User: Which surface does this nanobody cover on its target, the hypervirulence associated TUDOR domain-containing protein from Rhizobium?

Target: MSKQLKKGDAVSWDASQEKTAGRVIRKQSSPTKIKGHKVKASASEPQYIVESDKSGKRAAHRPGELSKL

Starting nanobody: QVQLQESGGGLVQAGSSLRLACAATGSLFYVILVGWYRQAPGKQRGMVAIIFSSGITNYADSVKGRFTISRDNAKNTVYLQMNSLKPEDTATYYCHAAYADDPVSYRSFPQYWGQGTQVTVSS

Structure prediction before any mutation:
Amino acid sequence: MSKQLKKGDAVSWDASQEKTAGRVIRKQSSPTKIKGHKVKASASEPQYIVESDKSGKRAAHRPGELSKL
Amino acid sequence: QVQLQESGGGLVQAGSSLRLACAATGSLFYVILVGWYRQAPGKQRGMVAIIFSSGITNYADSVKGRFTISRDNAKNTVYLQMNSLKPEDTATYYCHAAYADDPVSYRSFPQYWGQGTQVTVSS
Repeated sequence: MSKQLKKGDAVSWDASQEKTAGRVIRKQSSPTKIKGHKVKASASEPQYIVESDKSGKRAAHRPGELSKL
Repeated sequence: QVQLQESGGGLVQAGSSLRLACAATGSLFYVILVGWYRQAPGKQRGMVAIIFSSGITNYADSVKGRFTISRDNAKNTVYLQMNSLKPEDTATYYCHAAYADDPVSYRSFPQYWGQGTQVTVSS
């Protein structure tokens, strides 16, 4: 089941070495790039753009990769 | 163990203001965020306002411009100033906090909830 998140929701996700926390910036339903990495989002398989509270960096994650805080 | 205690709820007329407080006690380690959530009968609990340890805040659209979240680090207390209250703001308001279990290696974000405080806004 797809997780439904809204702009501003507090979430955590796995980064390379540890978990991080931040907020949902937007739902991405079309292809884009973040820091040179392709994000393969579509309307049927959307991703969320999130921003780390600690670093301010943005990433894209599938709904199942995010835990609501 | 962290404990959260809400206060400041009550019954007020529409257009009034209330200030909720959430005081944290116990072993307070590394706060990631503190937020206010609310739940009215028959509805799901929803986010009202969140303040991150960085100071970044976020609000539900329905309360923007009327509610302000703030934090007093010296008192380990987070406040929700609620202005221009409407009957649709009637709900039980819950304090929520997420902490880091370790300041260097974030392995988990244990979460805590208060018991809730009732806010009732009459027309």

Advisor: It covers a patch of strands, including target G8, S12 and E18 to R23, along with loop residues D53 and L69. CDR2 and CDR3 supply most of the contacts. Numbering is sequential along each chain, with no antibody scheme. The structures and all effects on binding described here come from computation rather than experiment.

User: The first step is N58T, in CDR2. What does it do?

Advisor: Binder N58 rests against target G8 and hydrogen bonds to its backbone. With threonine, predicted binding is much stronger, and this becomes the working design. T58 still touches G8 without the hydrogen bond, while binder M47 and I50 gain contact with target G8 and A10, respectively. A compact, branched side chain probably fits well against glycine, which leaves the backbone exposed.

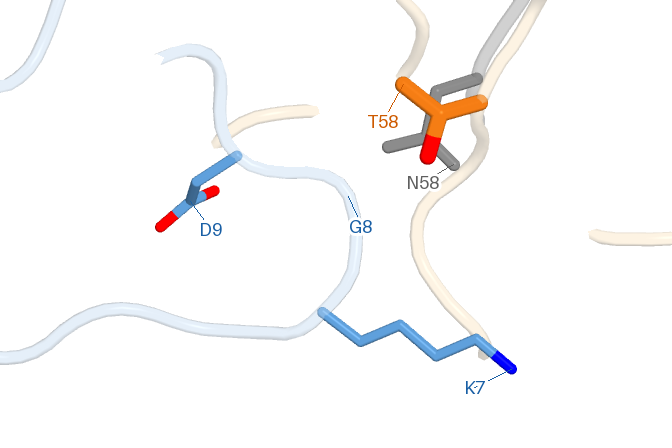
N58T beside target K7, G8 and D9, with the old side chain gray, the new one orange and target residues blue. Here and below, any dashes link polar atoms that lie close in one sampled model; a bond that most other predictions lack is treated as absent in the text.

User: What about H96V, at the base of CDR3?

Advisor: Binder H96 only grazes target L69. The mutation is predicted to be very damaging and is dropped. No reliable binding arrangement emerges. So light a contact hardly explains this, though histidine may help support CDR3.

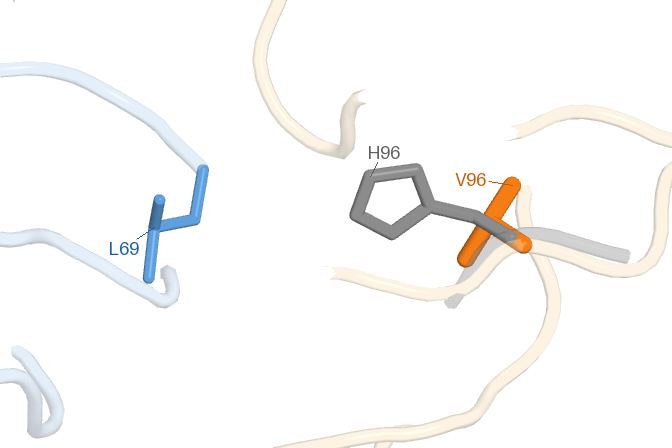
H96V near target L69, with the variant laid onto the earlier design's pose.

User: And reversing a CDR3 charge with R107E?

Advisor: Binder R107 makes marginal contact with target K19. The variant is predicted to bind far more weakly, so arginine stays. The complex becomes too uncertain to read contacts from. Glutamate might be repelled by nearby target D14 and E18, or arginine might help shape the loop.

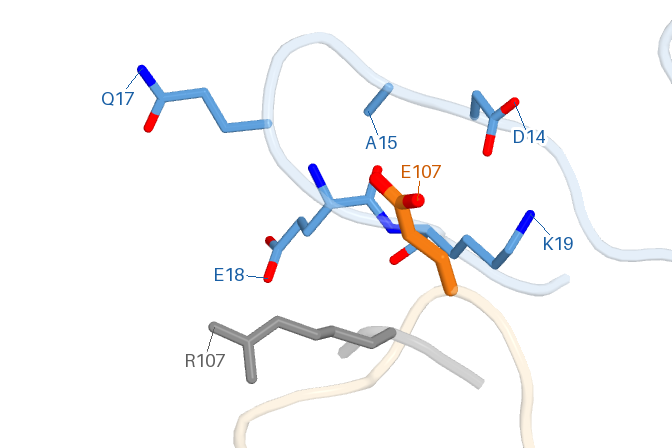
R107E laid onto the earlier design's pose, with target D14, A15, Q17, E18 and K19.

User: How does T58H fare?

Advisor: Binder T58 lies against target G8. Histidine brings a large predicted loss, and threonine is kept. The nanobody cannot be placed with confidence, perhaps because a ring is too bulky so close to the target backbone.

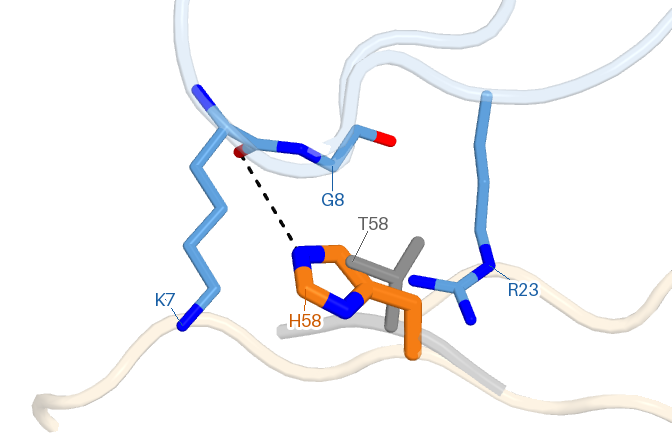
T58H with target K7, G8 and R23.

User: What happens with S105R in CDR3?

Advisor: Binder S105 just brushes target E18. The mutation is predicted to be advantageous and joins the working design. R105 hydrogen bonds to the backbone of target Q17. Its length probably lets it reach a partner that serine cannot, and a positive charge may suit this acidic neighborhood.

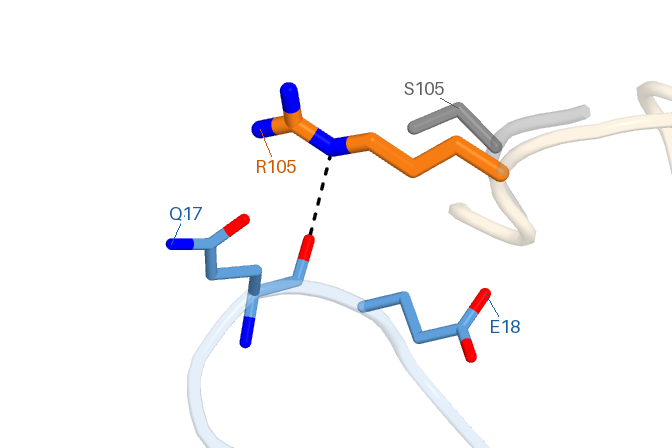
S105R with target Q17 and E18.

User: The next step combines F29G in CDR1 with P110D in CDR3. What follows?

Advisor: Neither binder residue has a lasting contact with the target. Together the mutations give a predicted gain, and both are carried forward.

The new residues also stay off the target, but their surroundings shift. Binder V104 gains a backbone hydrogen bond to target K54, R105 a further hydrogen bond to target Q17, and Y106 a contact with target K19. Binder K64 moves away from the like charge of target K7. Meanwhile, binder Y106 loses a backbone hydrogen bond to target E18, and F109 leaves target T20. The loops may settle differently, but neither mutation can be credited alone.

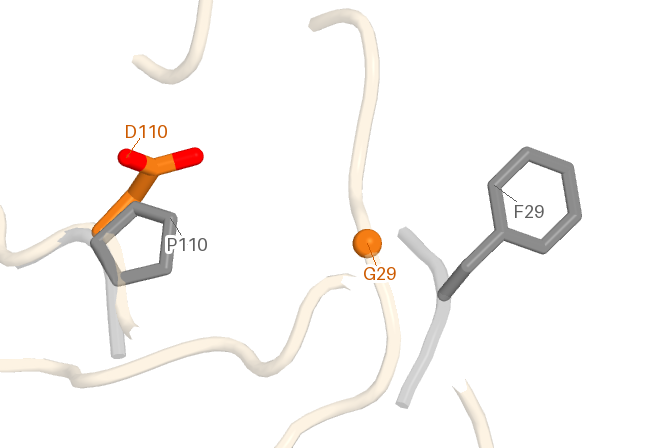
F29G and P110D, with no target residue close enough to be drawn.

User: What about F52N together with Y106D?

Advisor: Binder F52, in CDR2, covers target A10, G22, R23 and D53. Binder Y106, in CDR3, leans on target K19 and K54 and shares a backbone-to-backbone hydrogen bond with K19. Predicted binding is far weaker, and the pair is discarded. No dependable complex results. Swapping aromatic rings for short polar groups probably removes much of the packing, though the two effects cannot be separated.

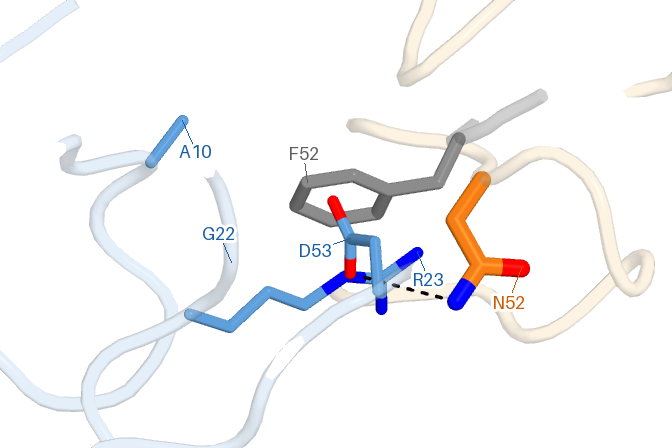
F52N with target A10, G22, R23 and D53.

User: And F52W by itself?

Advisor: This replaces the same binder ring over target A10, G22, R23 and D53. It is predicted to be tolerated, with essentially no change, so the working design keeps phenylalanine. W52 holds those contacts and adds target A21. However, binder S53 and S54 lose hydrogen bonds to target D53, T58 leaves target G8, and K64 approaches target K7. The extra coverage may be offset by these disturbances.

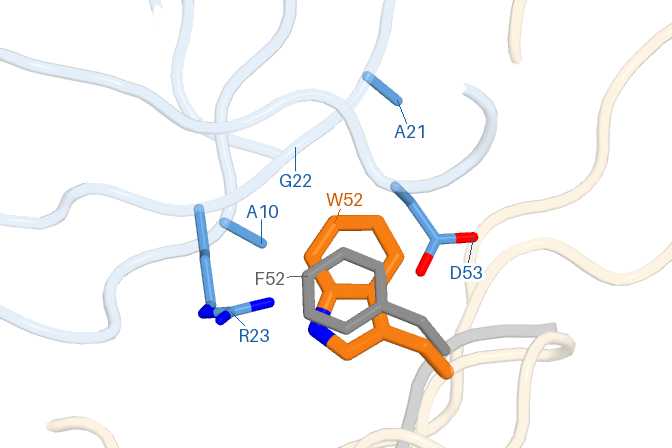
F52W with target A10, A21, G22, R23 and D53.

User: How do I50V and Q111E do together?

Advisor: Binder I50, in CDR2, contacts target A10, and Q111, in CDR3, contacts target L69. The variant is predicted to bind more weakly, and neither mutation is kept. Both contacts survive. Binder T58 gains a hydrogen bond to the target G8 backbone and F109 regains target T20, but M47 loses target G8. Valine may fill the space less well, or glutamate may be uncomfortable beside leucine; this step cannot tell which.

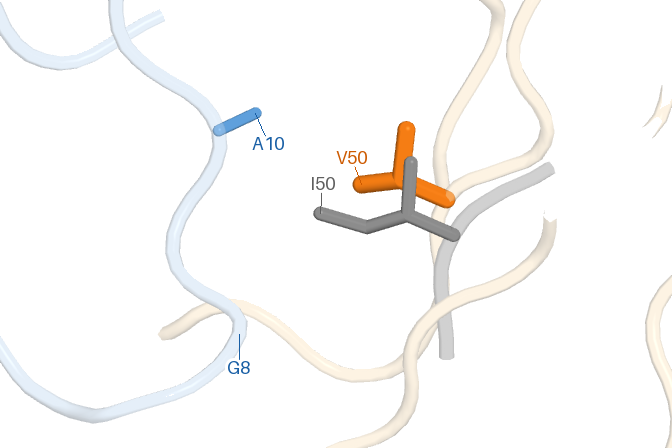
I50V with target G8 and A10.

User: What does Y106W do?

Advisor: Binder Y106 sits against target K19 and K54, with its backbone bonded to K19. The predicted loss is large, so tyrosine remains. W106 keeps its hold on K19 but trades K54 for target T20. In CDR2, binder F52 gains target A21, I56 moves from target R23 to D53, and S53 and S54 lose hydrogen bonds to that aspartate. The wider ring seems to unsettle the neighboring loop.

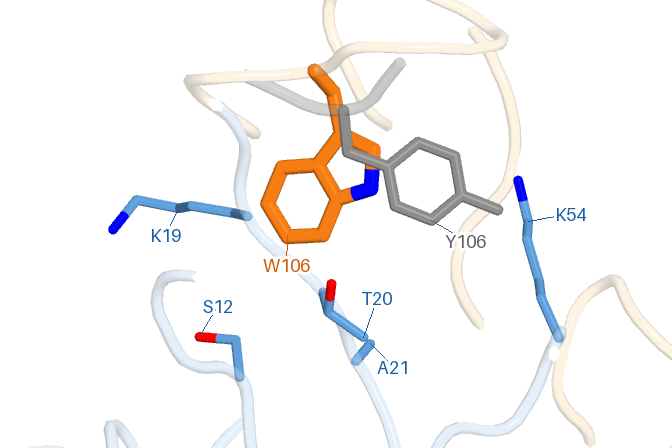
Y106W with target S12, K19, T20, A21 and K54.

User: And I32T in CDR1?

Advisor: Binder I32 lightly touches target A21. Predicted binding is weaker with threonine, which is not adopted. T32 skims target A21 and D53, and binder R105 gains a salt bridge to target E18. But binder S54 loses its backbone hydrogen bond to target D53, and K64 nears target K7. Isoleucine's nonpolar bulk may help position the loops.

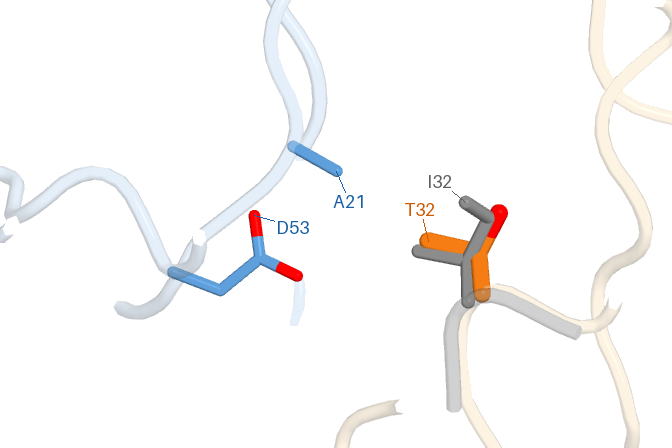
I32T with target A21 and D53.

User: What comes of F109T in CDR3?

Advisor: Binder F109 spans target S12, K19, A21 and L69. The mutation is predicted to be severely damaging and is set aside. The modelled complex is unreliable. Threonine is probably too small and polar to cover this largely nonpolar patch.

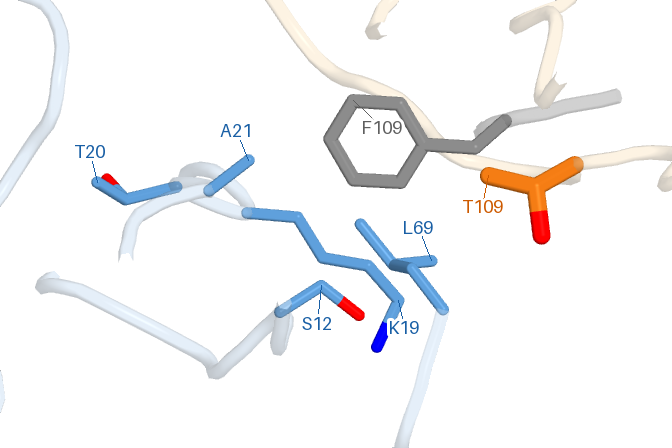
F109T with target S12, K19, T20, A21 and L69.

User: How does F109I compare with the working design?

Advisor: It replaces the same binder ring across target S12, K19, A21 and L69. This variant is predicted to bind more weakly, so F109 stays. Of those partners, I109 reaches only K19. Binder F52 also loses target A10, S53 and S54 lose hydrogen bonds to target D53, and K64 nears target K7. Nonpolar character alone seems insufficient without the ring's breadth.

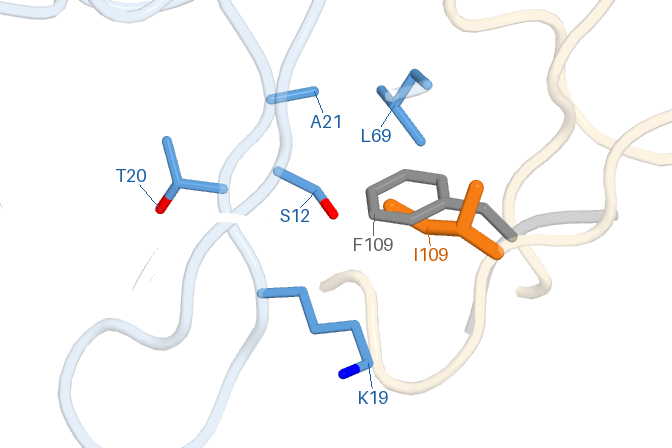
F109I with target S12, K19, T20, A21 and L69.

User: What about S53K in CDR2?

Advisor: Binder S53 hydrogen bonds to target D53. Lysine gives a predicted gain and enters the working design. K53 gives up that bond and only grazes the aspartate. Binder F109 picks up target T20, while Y106 loses its packing against target K19. Attraction between opposite charges may help, but no salt bridge appears, and the contacts do not clearly explain the gain.

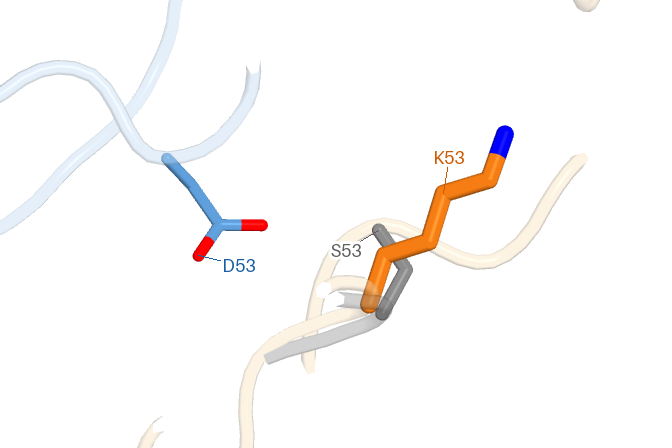
S53K with target D53.

User: And F52L?

Advisor: Binder F52 still covers target A10, G22, R23 and D53. Predicted binding is weaker with leucine, so the ring is retained. L52 reaches only R23 and D53. Binder M47, I50 and F109 lose target G8, A10 and T20, respectively, although K53 gains a backbone hydrogen bond to target D53 and Y106 regains target K19. Since tryptophan is tolerated, a flat aromatic face probably suits the surface over A10 and G22.

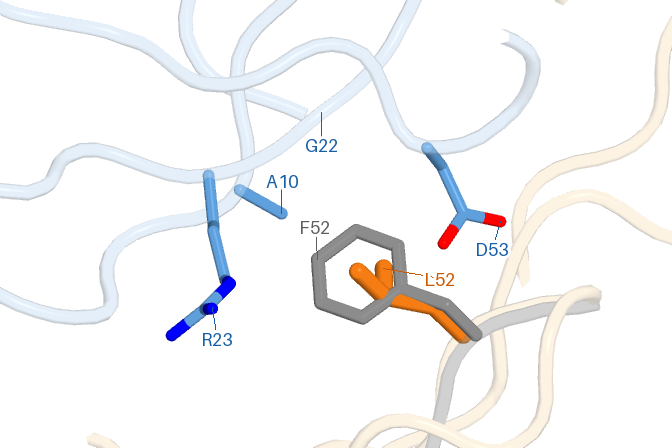
F52L with target A10, G22, R23 and D53.

User: What happens with Y106R?

Advisor: Binder Y106 now rests on target K54, its backbone still bonded to target K19. The variant is predicted to bind much more weakly and is dropped. R106 keeps the backbone bond and forms a salt bridge with target D53, but lies near the positive target K54. Binder S54 loses its hydrogen bonds to D53. Arginine may both repel the lysine and compete for the aspartate; like tryptophan, it disturbs CDR2's hold there.

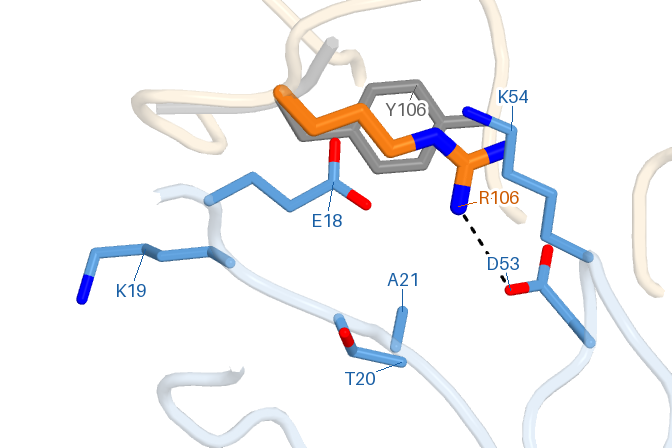
Y106R with target E18, K19, T20, A21, D53 and K54.

User: What does T58N do in this background?

Advisor: Binder T58 touches target G8. Returning to asparagine brings a predicted loss, and threonine stays. N58 keeps the contact and restores the hydrogen bond to the G8 backbone, so the contacts alone do not explain the loss. As in the first step, threonine's shape may matter more than that bond.

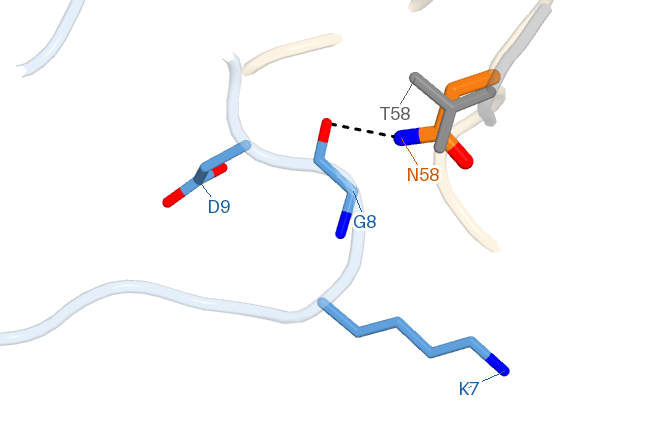
T58N with target K7, G8 and D9.

User: And F109N?

Advisor: Binder F109 now spreads over target S12, K19, T20, A21 and L69. Asparagine is predicted to be highly damaging and is not kept. As with threonine, no trustworthy arrangement is found, probably because a small polar group cannot replace the ring's packing.

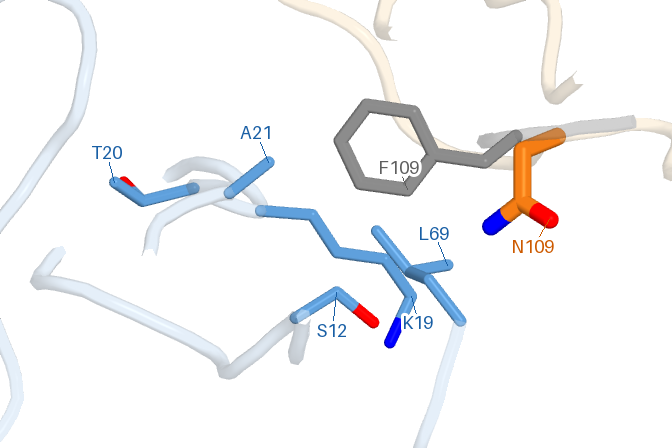
F109N with target S12, K19, T20, A21 and L69.

User: Which design comes out best overall?

Advisor: The working design carrying F29G, S53K, N58T, S105R and P110D. It is predicted to bind far more tightly than the start, with a confidently modelled interface.

Final nanobody: QVQLQESGGGLVQAGSSLRLACAATGSLGYVILVGWYRQAPGKQRGMVAIIFKSGITTYADSVKGRFTISRDNAKNTVYLQMNSLKPEDTATYYCHAAYADDPVRYRSFDQYWGQGTQVTVSS

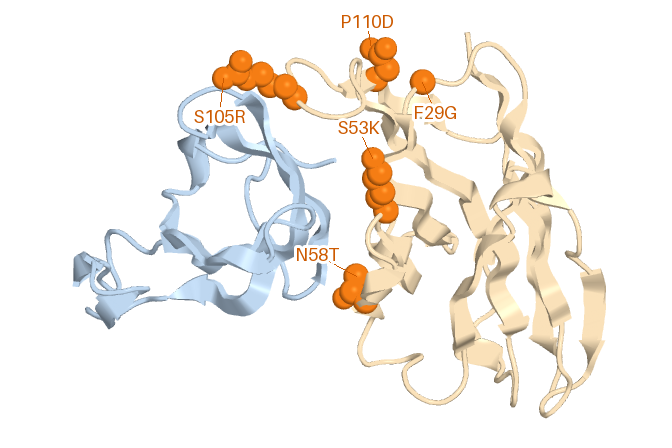
The final complex, with the target pale blue, the binder pale orange and side chains that differ from the start as orange spheres.

User: So what does this target want from a binder?

Advisor: The predictions favor aromatic rings at three binder positions: phenylalanine or tryptophan at 52 over target A10, G22 and R23; phenylalanine at 109 across target S12, K19 to A21 and L69; and tyrosine at 106 against target K54, with its backbone bonded to target K19.

Around these, they favor compact threonine at 58 against target G8, arginine at 105 reaching target Q17, and lysine at 53 near target D53, with binder S54 hydrogen bonding to that aspartate. Binder I32, H96 and R107 are worth keeping despite their light contacts, and G29 and D110 are supported only as a pair.

They disfavor smaller side chains at 52 and 109, tryptophan or arginine at 106, histidine or asparagine at 58, and I50V combined with Q111E. An added hydrogen bond or salt bridge does not ensure a predicted gain, especially when existing contacts are disturbed.